The target is the flagellar hook-length control protein FliK from an unclassified Geomicrobium, possibly a single domain of it.

Target sequence: MLNYAFSVPRAGTITSISAYFSVTAALSLIGSSVTVNAQLFSSSTPNNTFTAIPGASVNLPPLTGVISLGQTLNNIVSGLSIPVTPQTRLLLVLSATSSGISLANVVEGYASAGISIS

Starting antibody Fv, numbered sequentially along each chain: VH: QVQLVQSGGEVKKPGASVKVSCKASGYTFNNYGFSWVRQAPGQGLEWMGWIDLNIDETKYAQKVQGRVSMTIDTHTSTANMELRSLRSDDTAVYYCAKEYAIFFARGEAVYKYVWGQGTTVTVSS VL: DVVMTQSPLSLPVTLGQPASISCRSSQSVVDEFGNNLLSWFQQRPGQSPRRLIYKASTRASGVPDRFSGSGSGTDFTLKISRVEAEDVGVYYCMQTVQEPPTFGGGTKVEIK

Backbone model:
């Protein structure tokens, strides 16, 4: 997780977050739901302690029903206005939560995300 | 690193209602889904239902259908379960639970299943 | 509903010795991709449950390798290769292939 943090070289404003997920194993989610999320964290001191930035997240469309190998999901949140200072460290964390009749669903896949800073 | 912290234990009379809260603390993803399970004294675990705001669904176990309401306040990351028309056989420890995963760039994921500490509800006359 | 039956109900064990817990389902707990949607939980005295095993045989993160799960279809086993004092508690199996998810009645493991 910490290997994917980066340091902002100058002042700016975060305006968007984009995320992508690619399924690597087929799975039945009938009666269940899995939602992949991307959440941005910052360390403005900076240090190795990261705090979630409120509102700086994006949900991918929920995975439900029969999930095919190679199925992909994406989403973007725009219109963010989150100021950052020089040397602020940013970390983008991708996670999933599940619900429904299956309390132990395991969705496998590759996840990626990015941000815009102007 | 998600923790589920539940409200304190309660003693109620038959016919009353109880509301149990469950706050997701620490790192919170989008807290749109929770499950509820109860355990009567000396008994096994019994599923009560779940709520998922991502697909706008709520499901209740048939045994409590009509007496239970489950909601989530996404601003405070708090799930609530209300059980009405309490009976003595509703005496139990009530747990909230949540499954989540964190994905790493190499395609590895760490899956966690987290339970709250439990809320004891005692229904006695 | 899928009925989950555990045996034994009580299992006294000697420290350092193996323990074996059985779970049988009234219907197959296999999904359409061949996954056994069977989990094992441990509940230590006075604590909330924690997940030990999912998909019948996959150990959850942070669970010691002395715990192992096996079985398929309708018959499942949790094994503890060498019981330690902290393994005292009640063990539950749970199926999640069909609504509602259902738990076994539990197996109480005690040190003798």
């Amino acid at each position: 997780m910490l290997n994917y943090a980066f340091s902002v070289p100058r002042a700016g404003t975060i305006t968007s977050i984009s995320a992508y997920f690619s399924v690597t194993a087929a799975l039945s989610l009938i009666g269940s739901s899995v939602t992949v999320n991307a959440q941005l964290f910052s360390s403005s001191t900076p240090n190795n302690t990261f705090t979630a930035i409120p509102g700086a997240s994006v949900n991918l469309p929920p995975l439900t029903g029969v999930i095919s190998l190679g199925q992909t999901l994406n989403n973007i949140v725009s219109g963010l206005s989150i100021p950052v200072t020089p040397q602020t460290r940013l970390l983008l964390v991708l996670s999933a939560t599940s619900s429904g009749i299956s309390l132990a669903n395991v969705v496998e896949g590759y996840a990626s995300a990015g941000i815009s800073i102007s | 690193q998600v923790q589920l912290v539940q409200s304190g234990g309660e003693v109620k009379k038959p016919g009353a209602s109880v509301k149990v809260s469950c706050k997701a603390s620490g790192y919170t993803f989008n807290n749109y889904g929770f499950s509820w399970v109860r355990q009567a004294p000396g008994q096994g675990l019994e599923w009560m239902g779940w709520i998922d705001l991502n697909i706008d669904e709520t499901k209740y176990a048939q045994k409590v259908q009509g007496r239970v309401s489950m909601t989530i306040d996404t601003h405070t990351s708090t799930a609530n379960m209300e059980l009405r028309s309490l009976r003595s056989d509703d005496t139990a420890v009530y747990y909230c639970a949540k499954e989540y995963a964190i994905f790493f760039a190499r395609g590895e994921a760490v899956y966690k299943y987290v339970w709250g500490q439990g809320t004891t509800v005692t229904v006695s006359s | 509903d899928v009925v989950m039956t555990q045996s034994p109900l009580s299992l006294p064990v000697t420290l350092g010795q193996p323990a074996s817990i059985s779970c049988r389902s009234s219907q197959s707990v296999v999904d359409e991709f061949g996954n056994n949607l069977l989990s094992w939980f441990q509940q230590r005295p006075g604590q909330s449950p924690r997940r030990l095993i999912y998909k019948a045989s996959t150990r959850a993160s942070g669970v010691p390798d002395r715990f192992s799960g096996s079985g398929s279809g309708t018959d499942f086993t949790l094994k503890i290769s060498r019981v330690e004092a902290e393994d005292v508690g009640v063990y539950y199996c749970m199926q999640t292939v069909q609504e509602p998810p259902t738990f076994g009645g539990g197996t109480k493991v005690e040190i003798k």

All structures and outcomes here come from computed models of the complex, not from measurements.

Round 1 makes the heavy-chain changes T28S, W50S and G107H. W50 rests against target G100, G107 grazes target G109 and Y110, and T28 has no stable contact. The binder is predicted to stick about as well as the starting design, which remains the reference. S50 only brushes target S99 and G100, while the other two positions behave as before, suggesting that the large ring at 50 is dispensable.

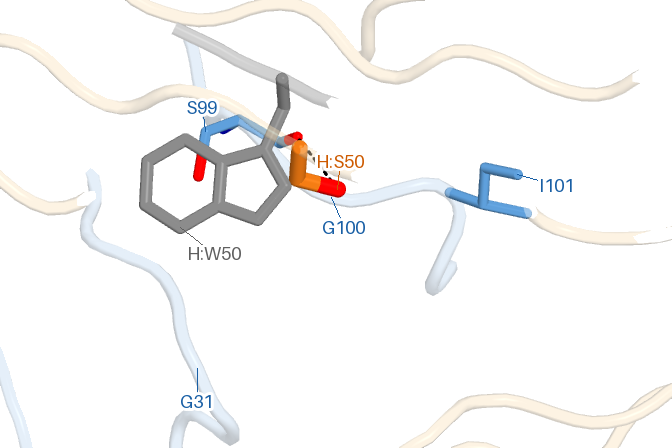
Heavy-chain W50S near target S99 and G100, with the old side chain gray, the new one orange and target residues blue. Here and below, any dashes link polar atoms that lie close in one sampled model; the text goes by what most predictions agree on, which may be fewer bonds.

Round 2 combines heavy-chain W50Y, again replacing the ring beside target G100, with light-chain V97L, at a position without steady contact. Predicted engagement with the target holds about level, so the reference stays. Y50 lies against target S99 and G100, and L97 skims target I30 and I101. One aromatic ring seems to serve much like another here.

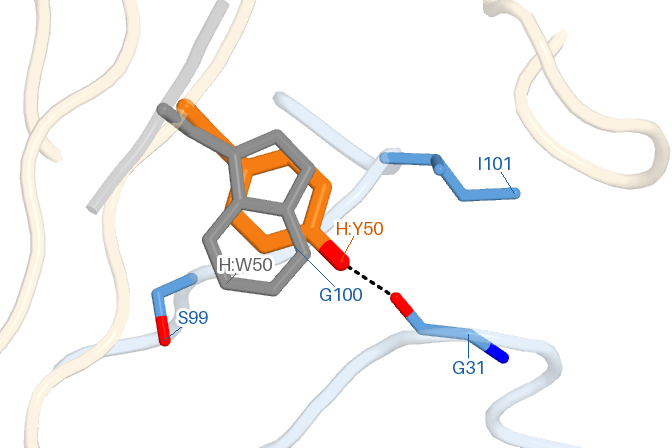
Heavy-chain W50Y with target G31 and S99 to I101.

Round 3 tries heavy-chain Y111W and Y113T in CDR-H3. Y111 contacts target V106 and V107 and hydrogen-bonds to the V107 backbone, while Y113 leans on target L103. Bearing these changes, the binder is predicted to bind more strongly and becomes the reference. W111 keeps the hydrogen bond and packs against target V34, A96, A104 and N105, whereas T113 makes no lasting contact. The broader indole plausibly covers this largely nonpolar patch better, though the two changes are not tested apart.

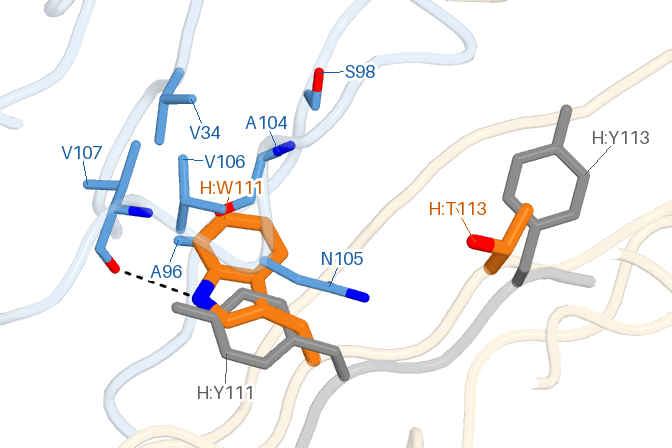
Heavy-chain Y111W and Y113T with target V34, A96 and A104 to V107.

Round 4 pairs heavy-chain F103L with light-chain N35L. F103 sits against target F21, L94, S95, A96 and A111, with a backbone hydrogen bond to L94. N35 bonds to the backbone of target A26. Compared with the reference, the binder shows essentially no change in predicted affinity, and neither change is kept. L35 loses its bond, but L103 retains most of the packing, exchanging target A111 for V36. Leucine apparently has enough hydrophobic reach for this site.

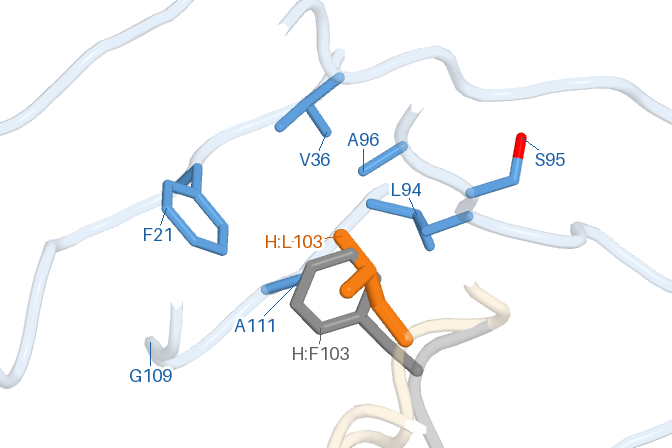
Heavy-chain F103L among target F21, V36, L94 to A96 and A111.

Round 5 introduces heavy-chain Y27D, I55L and K98L. Y27 contacts target F41 and V93, I55 contacts target S33, P62 and T64, and K98 grazes target T97 and S98. The binder is expected to hold on about as well as the reference, which stands. D27 and L98 have no steady partners, and L55 keeps only target S33. The lost contacts may therefore be peripheral.

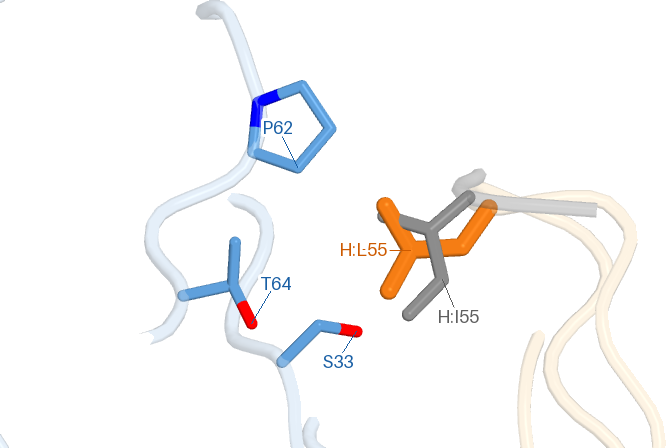
Heavy-chain I55L with target S33, P62 and T64.

Round 6 makes heavy-chain T28R and F104D. In the reference, T28 hydrogen-bonds to target Q39 and F104 brushes target Y4. Predicted engagement intensifies, and both changes are carried forward. R28 only grazes Q39 and D104 has no stable contact, so their own contacts do not explain the gain. It may be indirect: heavy-chain G107 now pairs with the backbone of target A111, F103 reaches target V36, and D52 bonds to the backbone of target S33.

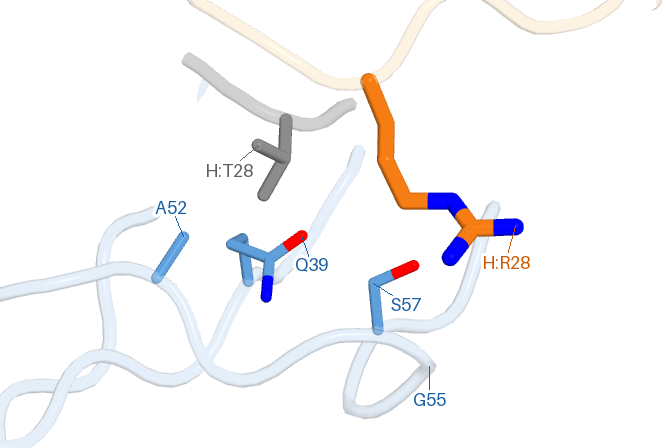
Heavy-chain T28R with target Q39, A52, G55 and S57.

Round 7 combines heavy-chain D52N with light-chain E32Y. D52 hydrogen-bonds to target S33 and S99 and to the S33 backbone, while E32 skims target S28 and V66. With these changes, the binder is predicted to bind far less strongly, and both are dropped. N52 retains only a bond to S33, neighboring heavy-chain N54 loses its bond to target T35, and Y32 makes no steady contact. A carboxylate accepts hydrogen bonds through both oxygens, so the amide probably disrupts this network, although E32Y may contribute.

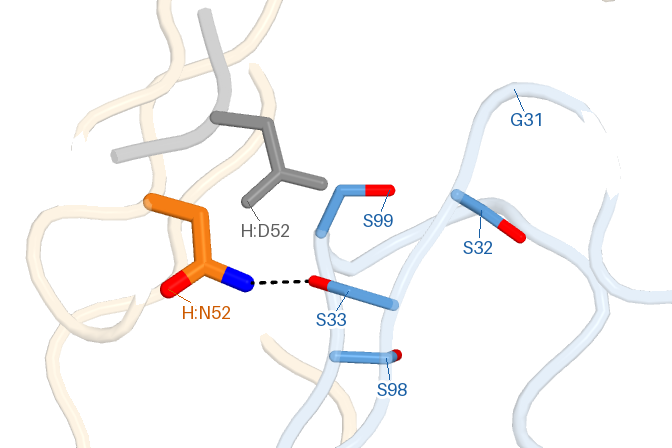
Heavy-chain D52N with target G31 to S33, S98 and S99.

Round 8 tests heavy-chain W50Y with light-chain F33D. W50 now lies against target G31, S32 and S99, and F33 covers target A26, L27, S28 and V66. Predicted affinity is about the same as that of the reference, which is retained. Y50 keeps only the G31 contact, and D33 just brushes L27 and S28. Despite its spread, the phenylalanine seems to add little.

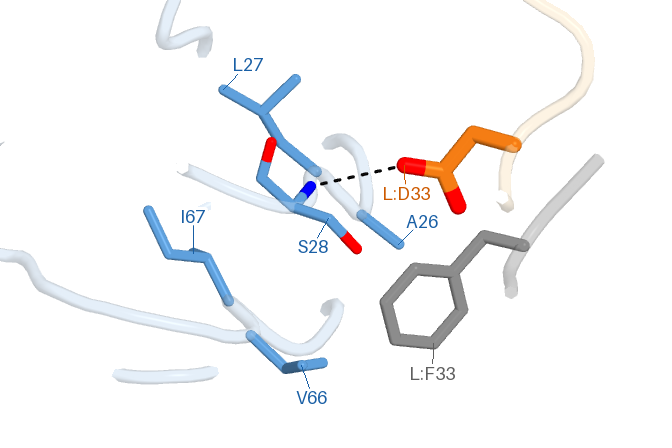
Light-chain F33D with target A26 to S28 and V66.

Round 9 brings heavy-chain W50Q and T113L together with light-chain T96N. W50 contacts target G31, S32 and S99, T113 grazes target L103, and T96 rests on target S102. The binder is predicted to stick better than the reference and replaces it. Q50 hydrogen-bonds to the backbone of target G31, N96 adds a bond to S102, and L113 has no steady contact. Amides plausibly suit these loops, where glycines and serines leave polar groups accessible, but the credit belongs to the set.

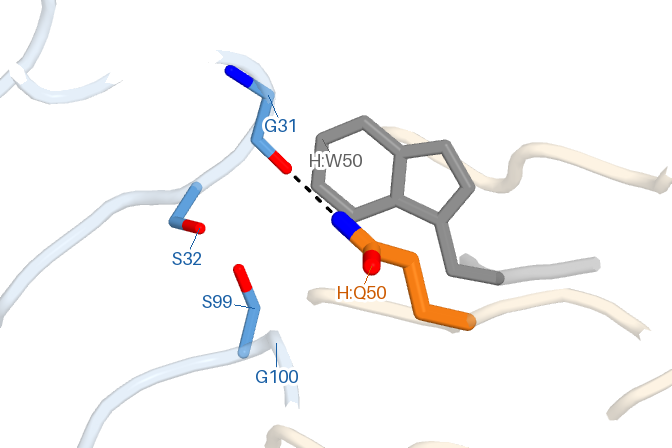
Heavy-chain W50Q with target G31, S32, S99 and G100.

Round 10 tries heavy-chain Q50R and D104E with light-chain D31S. Q50 bonds to the backbone of target G31, D104 has no stable partner, and D31 packs against target S28 and bonds to its backbone. Predicted engagement fades sharply, so the reference stays. The pose shifts: R50 bonds to target Y4, E104 grazes target N105 and V106, S31 loses contact, and heavy-chain D52 loses its bonds to target S33 and S99. A long, charged arginine may fit poorly between the loops, though any of the changes could drive the shift.

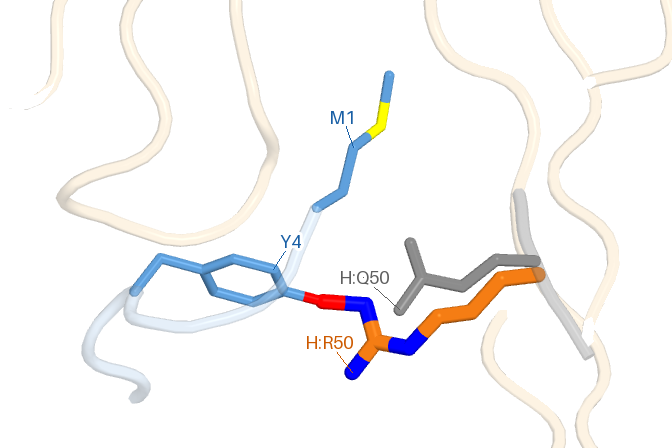
Heavy-chain Q50R with target M1 and Y4, the old binder laid onto the new pose.

Round 11 makes heavy-chain A105F and W111Y. A105 touches target Y4, while W111 spans target V34, A96, T97, V106 and V107. The binder is predicted to bind less strongly, and the changes are discarded. F105 finds no partner beyond Y4. Y111 keeps the backbone bond to target V107 but packs only against target L103 and A104. This fits a preference for tryptophan, although added bulk at 105 could also matter.

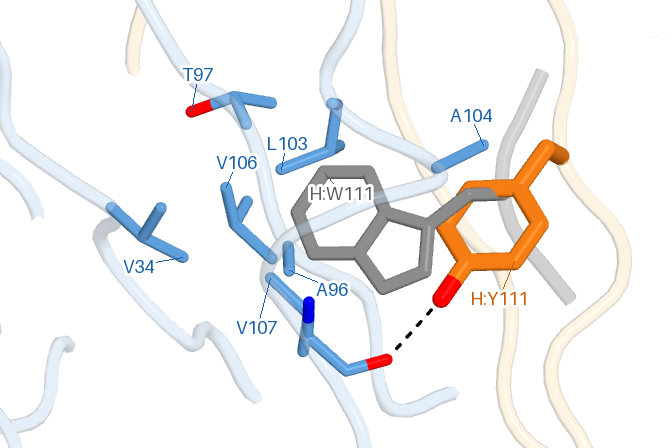
Heavy-chain W111Y with target V34, A96, T97, L103, A104, V106 and V107.

Round 12 tests heavy-chain A101Y and L113V. A101 pairs backbone to backbone with target A96, and L113 has no steady contact. Relative to the reference, the binder shows a predicted loss of affinity and is set aside. Y101 keeps the pairing, packs against target A96 and V106, and bonds to the target V107 backbone, while V113 skims target I101. The tyrosine may crowd the patch that heavy-chain W111 already uses. More contacts need not mean a better fit.

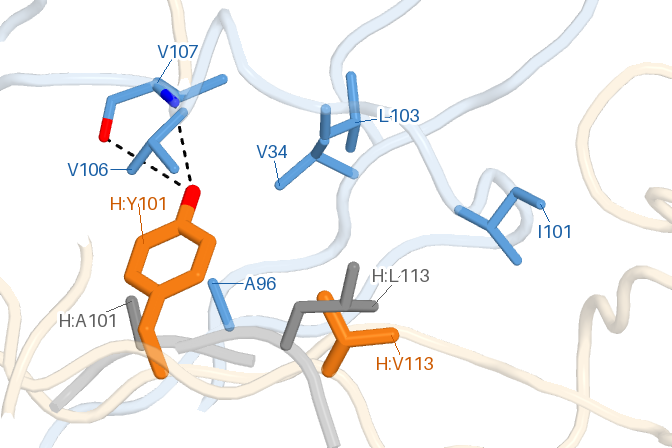
Heavy-chain A101Y and L113V with target A96, I101, V106 and V107.

Round 13 combines heavy-chain Q50W and W111Y with light-chain N96H. Q50 bonds to the target G31 backbone, W111 spans the patch from target V34 to V107, and N96 bonds to target S102. The binder is expected to stick worse than the reference, which remains. W50 preserves the G31 bond, but H96 packs against target S102 and A104 without a hydrogen bond. Y111 retains V106 and V107 while giving up target V34, A96 and T97. Reduced coverage at 111 is again a plausible cause, as is the lost bond at 96.

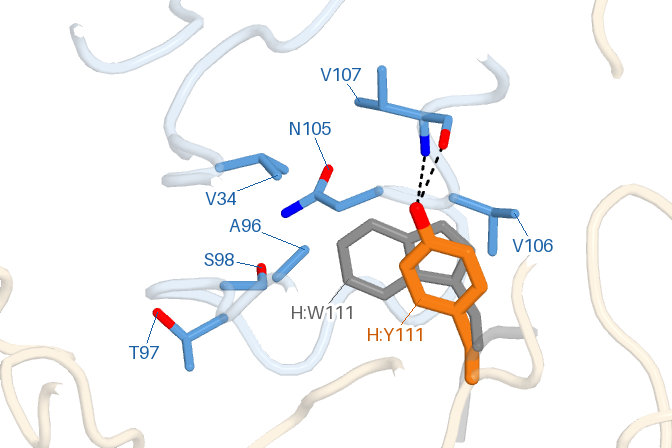
Heavy-chain W111Y with target V34, A96 to S98 and N105 to V107.

Round 14 pairs heavy-chain A109P with light-chain N96Q. A109 grazes target V107 and G109, and N96 bonds to target S102. Predicted engagement strengthens, making this the reference. P109 makes the same light contacts, and Q96 bonds to the S102 backbone. So small a difference hardly explains the gain, though proline may stiffen CDR-H3 in a useful shape.

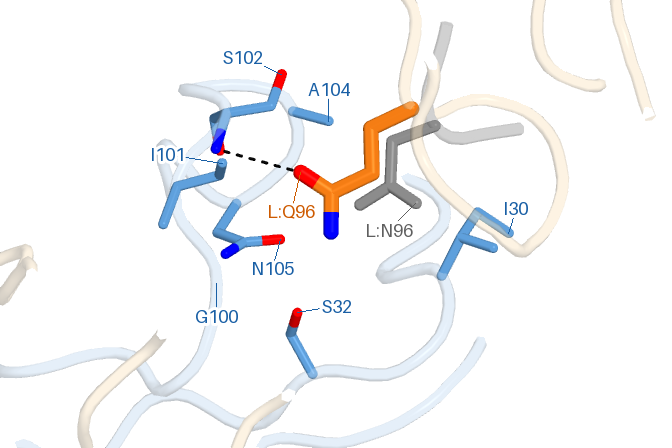
Light-chain N96Q with target G100 to S102, A104 and N105.

Round 15 tries heavy-chain F103W and light-chain D31G. F103 contacts target F21, V36, L94 to A96 and A111, and D31 bonds to the target S28 backbone. The binder is predicted to bind less strongly, so neither change survives. W103 gains a bond to the target G109 backbone but loses V36 and A111, and heavy-chain G107 no longer pairs with target A111. G31 of the light chain has no steady contact. The indole may be too large here, but the missing aspartate is another explanation.

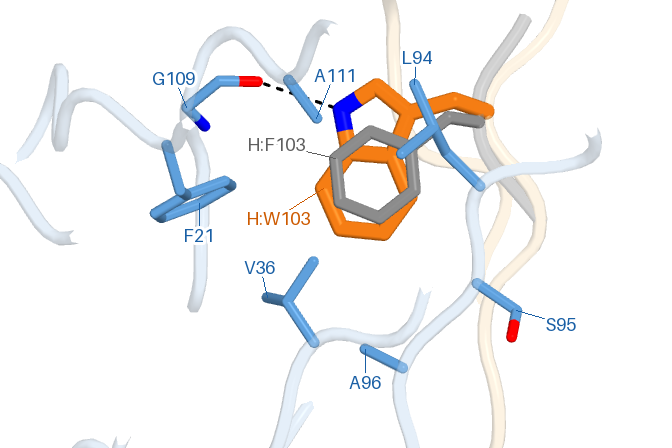
Heavy-chain F103W with target F21, V36, L94 to A96, G109 and A111.

Round 16 makes heavy-chain F29L and K112R with light-chain Q96N. F29 rests on target S95, K112 has no stable contact, and Q96 bonds to the target S102 backbone. The binder shows a gain in predicted affinity and becomes the reference. L29 contacts target T97, R112 remains without a partner, and N96 bonds to the target I101 backbone. The contacts give no clear cause. Since opposite swaps at 96 both accompany gains, either amide appears acceptable.

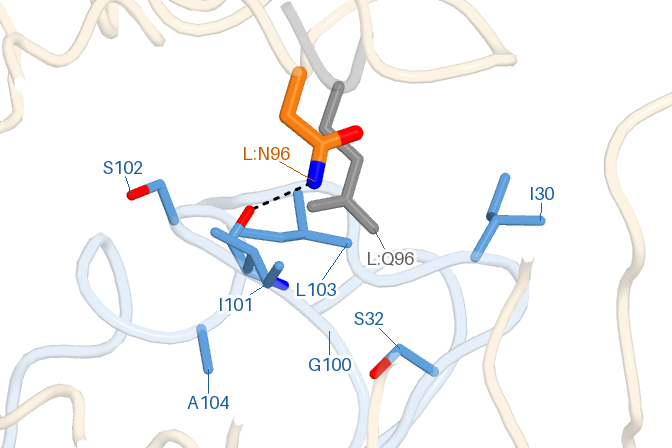
Light-chain Q96N with target G100 to A104.

Round 17 tests heavy-chain I55V and F103V. I55 lies along target G31 to S33 and T64, while F103 occupies its site around target F21, V36 and L94 to A96. The binder is predicted to stick far worse than the reference, and both changes are rejected. V55 touches target S33 and P62. V103 keeps its backbone bond to target L94 and picks up target L2, but loses F21, V36, S95 and A96. Valine is probably too short to fill a site that tolerates leucine, although I55V is not ruled out.

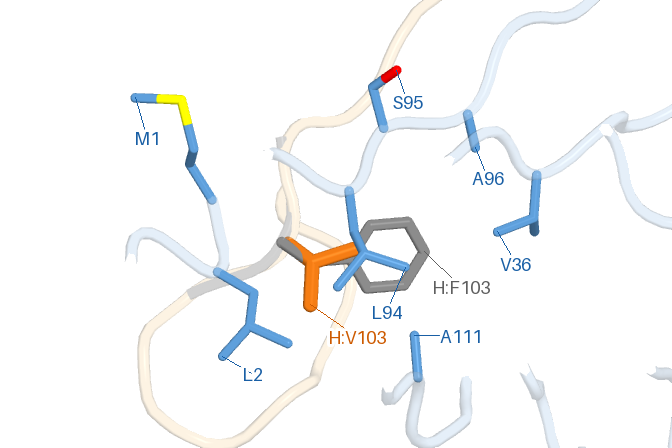
Heavy-chain F103V with target L2, V36, L94 to A96 and A111.

The best design is the one from round 16, with a confidently modelled interface and much stronger predicted binding than the start. It carries heavy-chain T28R, F29L, W50Q, F104D, A109P, Y111W, K112R and Y113L, plus light-chain T96N.

Final sequence: VH: QVQLVQSGGEVKKPGASVKVSCKASGYRLNNYGFSWVRQAPGQGLEWMGQIDLNIDETKYAQKVQGRVSMTIDTHTSTANMELRSLRSDDTAVYYCAKEYAIFDARGEPVWRLVWGQGTTVTVSS VL: DVVMTQSPLSLPVTLGQPASISCRSSQSVVDEFGNNLLSWFQQRPGQSPRRLIYKASTRASGVPDRFSGSGSGTDFTLKISRVEAEDVGVYYCMQNVQEPPTFGGGTKVEIK

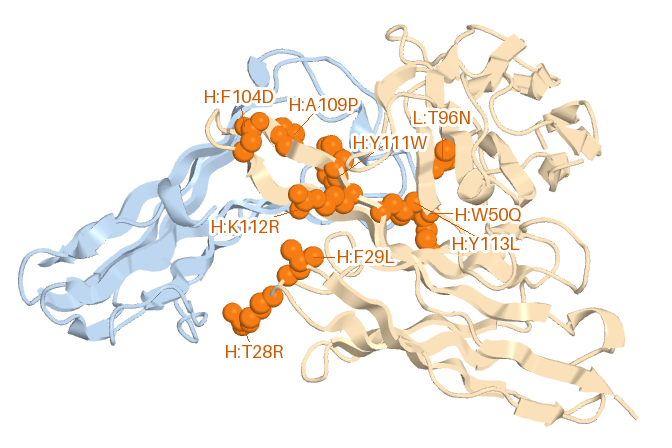
The whole final complex, with the target pale blue, the binder pale orange and side chains that differ from the start as orange spheres.

The predictions favor a CDR-H3 that pairs with the target's backbone through heavy-chain E99, A101, F103 and G107, and anchors itself with well-sized hydrophobic side chains. Heavy-chain 103 suits phenylalanine or leucine against target F21, V36 and L94 to A96. Heavy-chain 111 suits tryptophan, lying beside target V34 and bonding to the V107 backbone.

Along the target loops at G31 to S33 and S99 to S102, the models favor hydrogen-bonding groups: aspartate at heavy-chain 52, an amide at light-chain 96, and glutamine at the more tolerant heavy-chain 50. Keeping light-chain D31 looks prudent, while the rings at heavy-chain 27 and light-chain 33 appear optional.

The predictions argue against heavy-chain arginine at 50, asparagine at 52, large rings at 101 or 105, valine or tryptophan at 103, and tyrosine at 111. Each appears only alongside other changes, so these preferences remain inferences.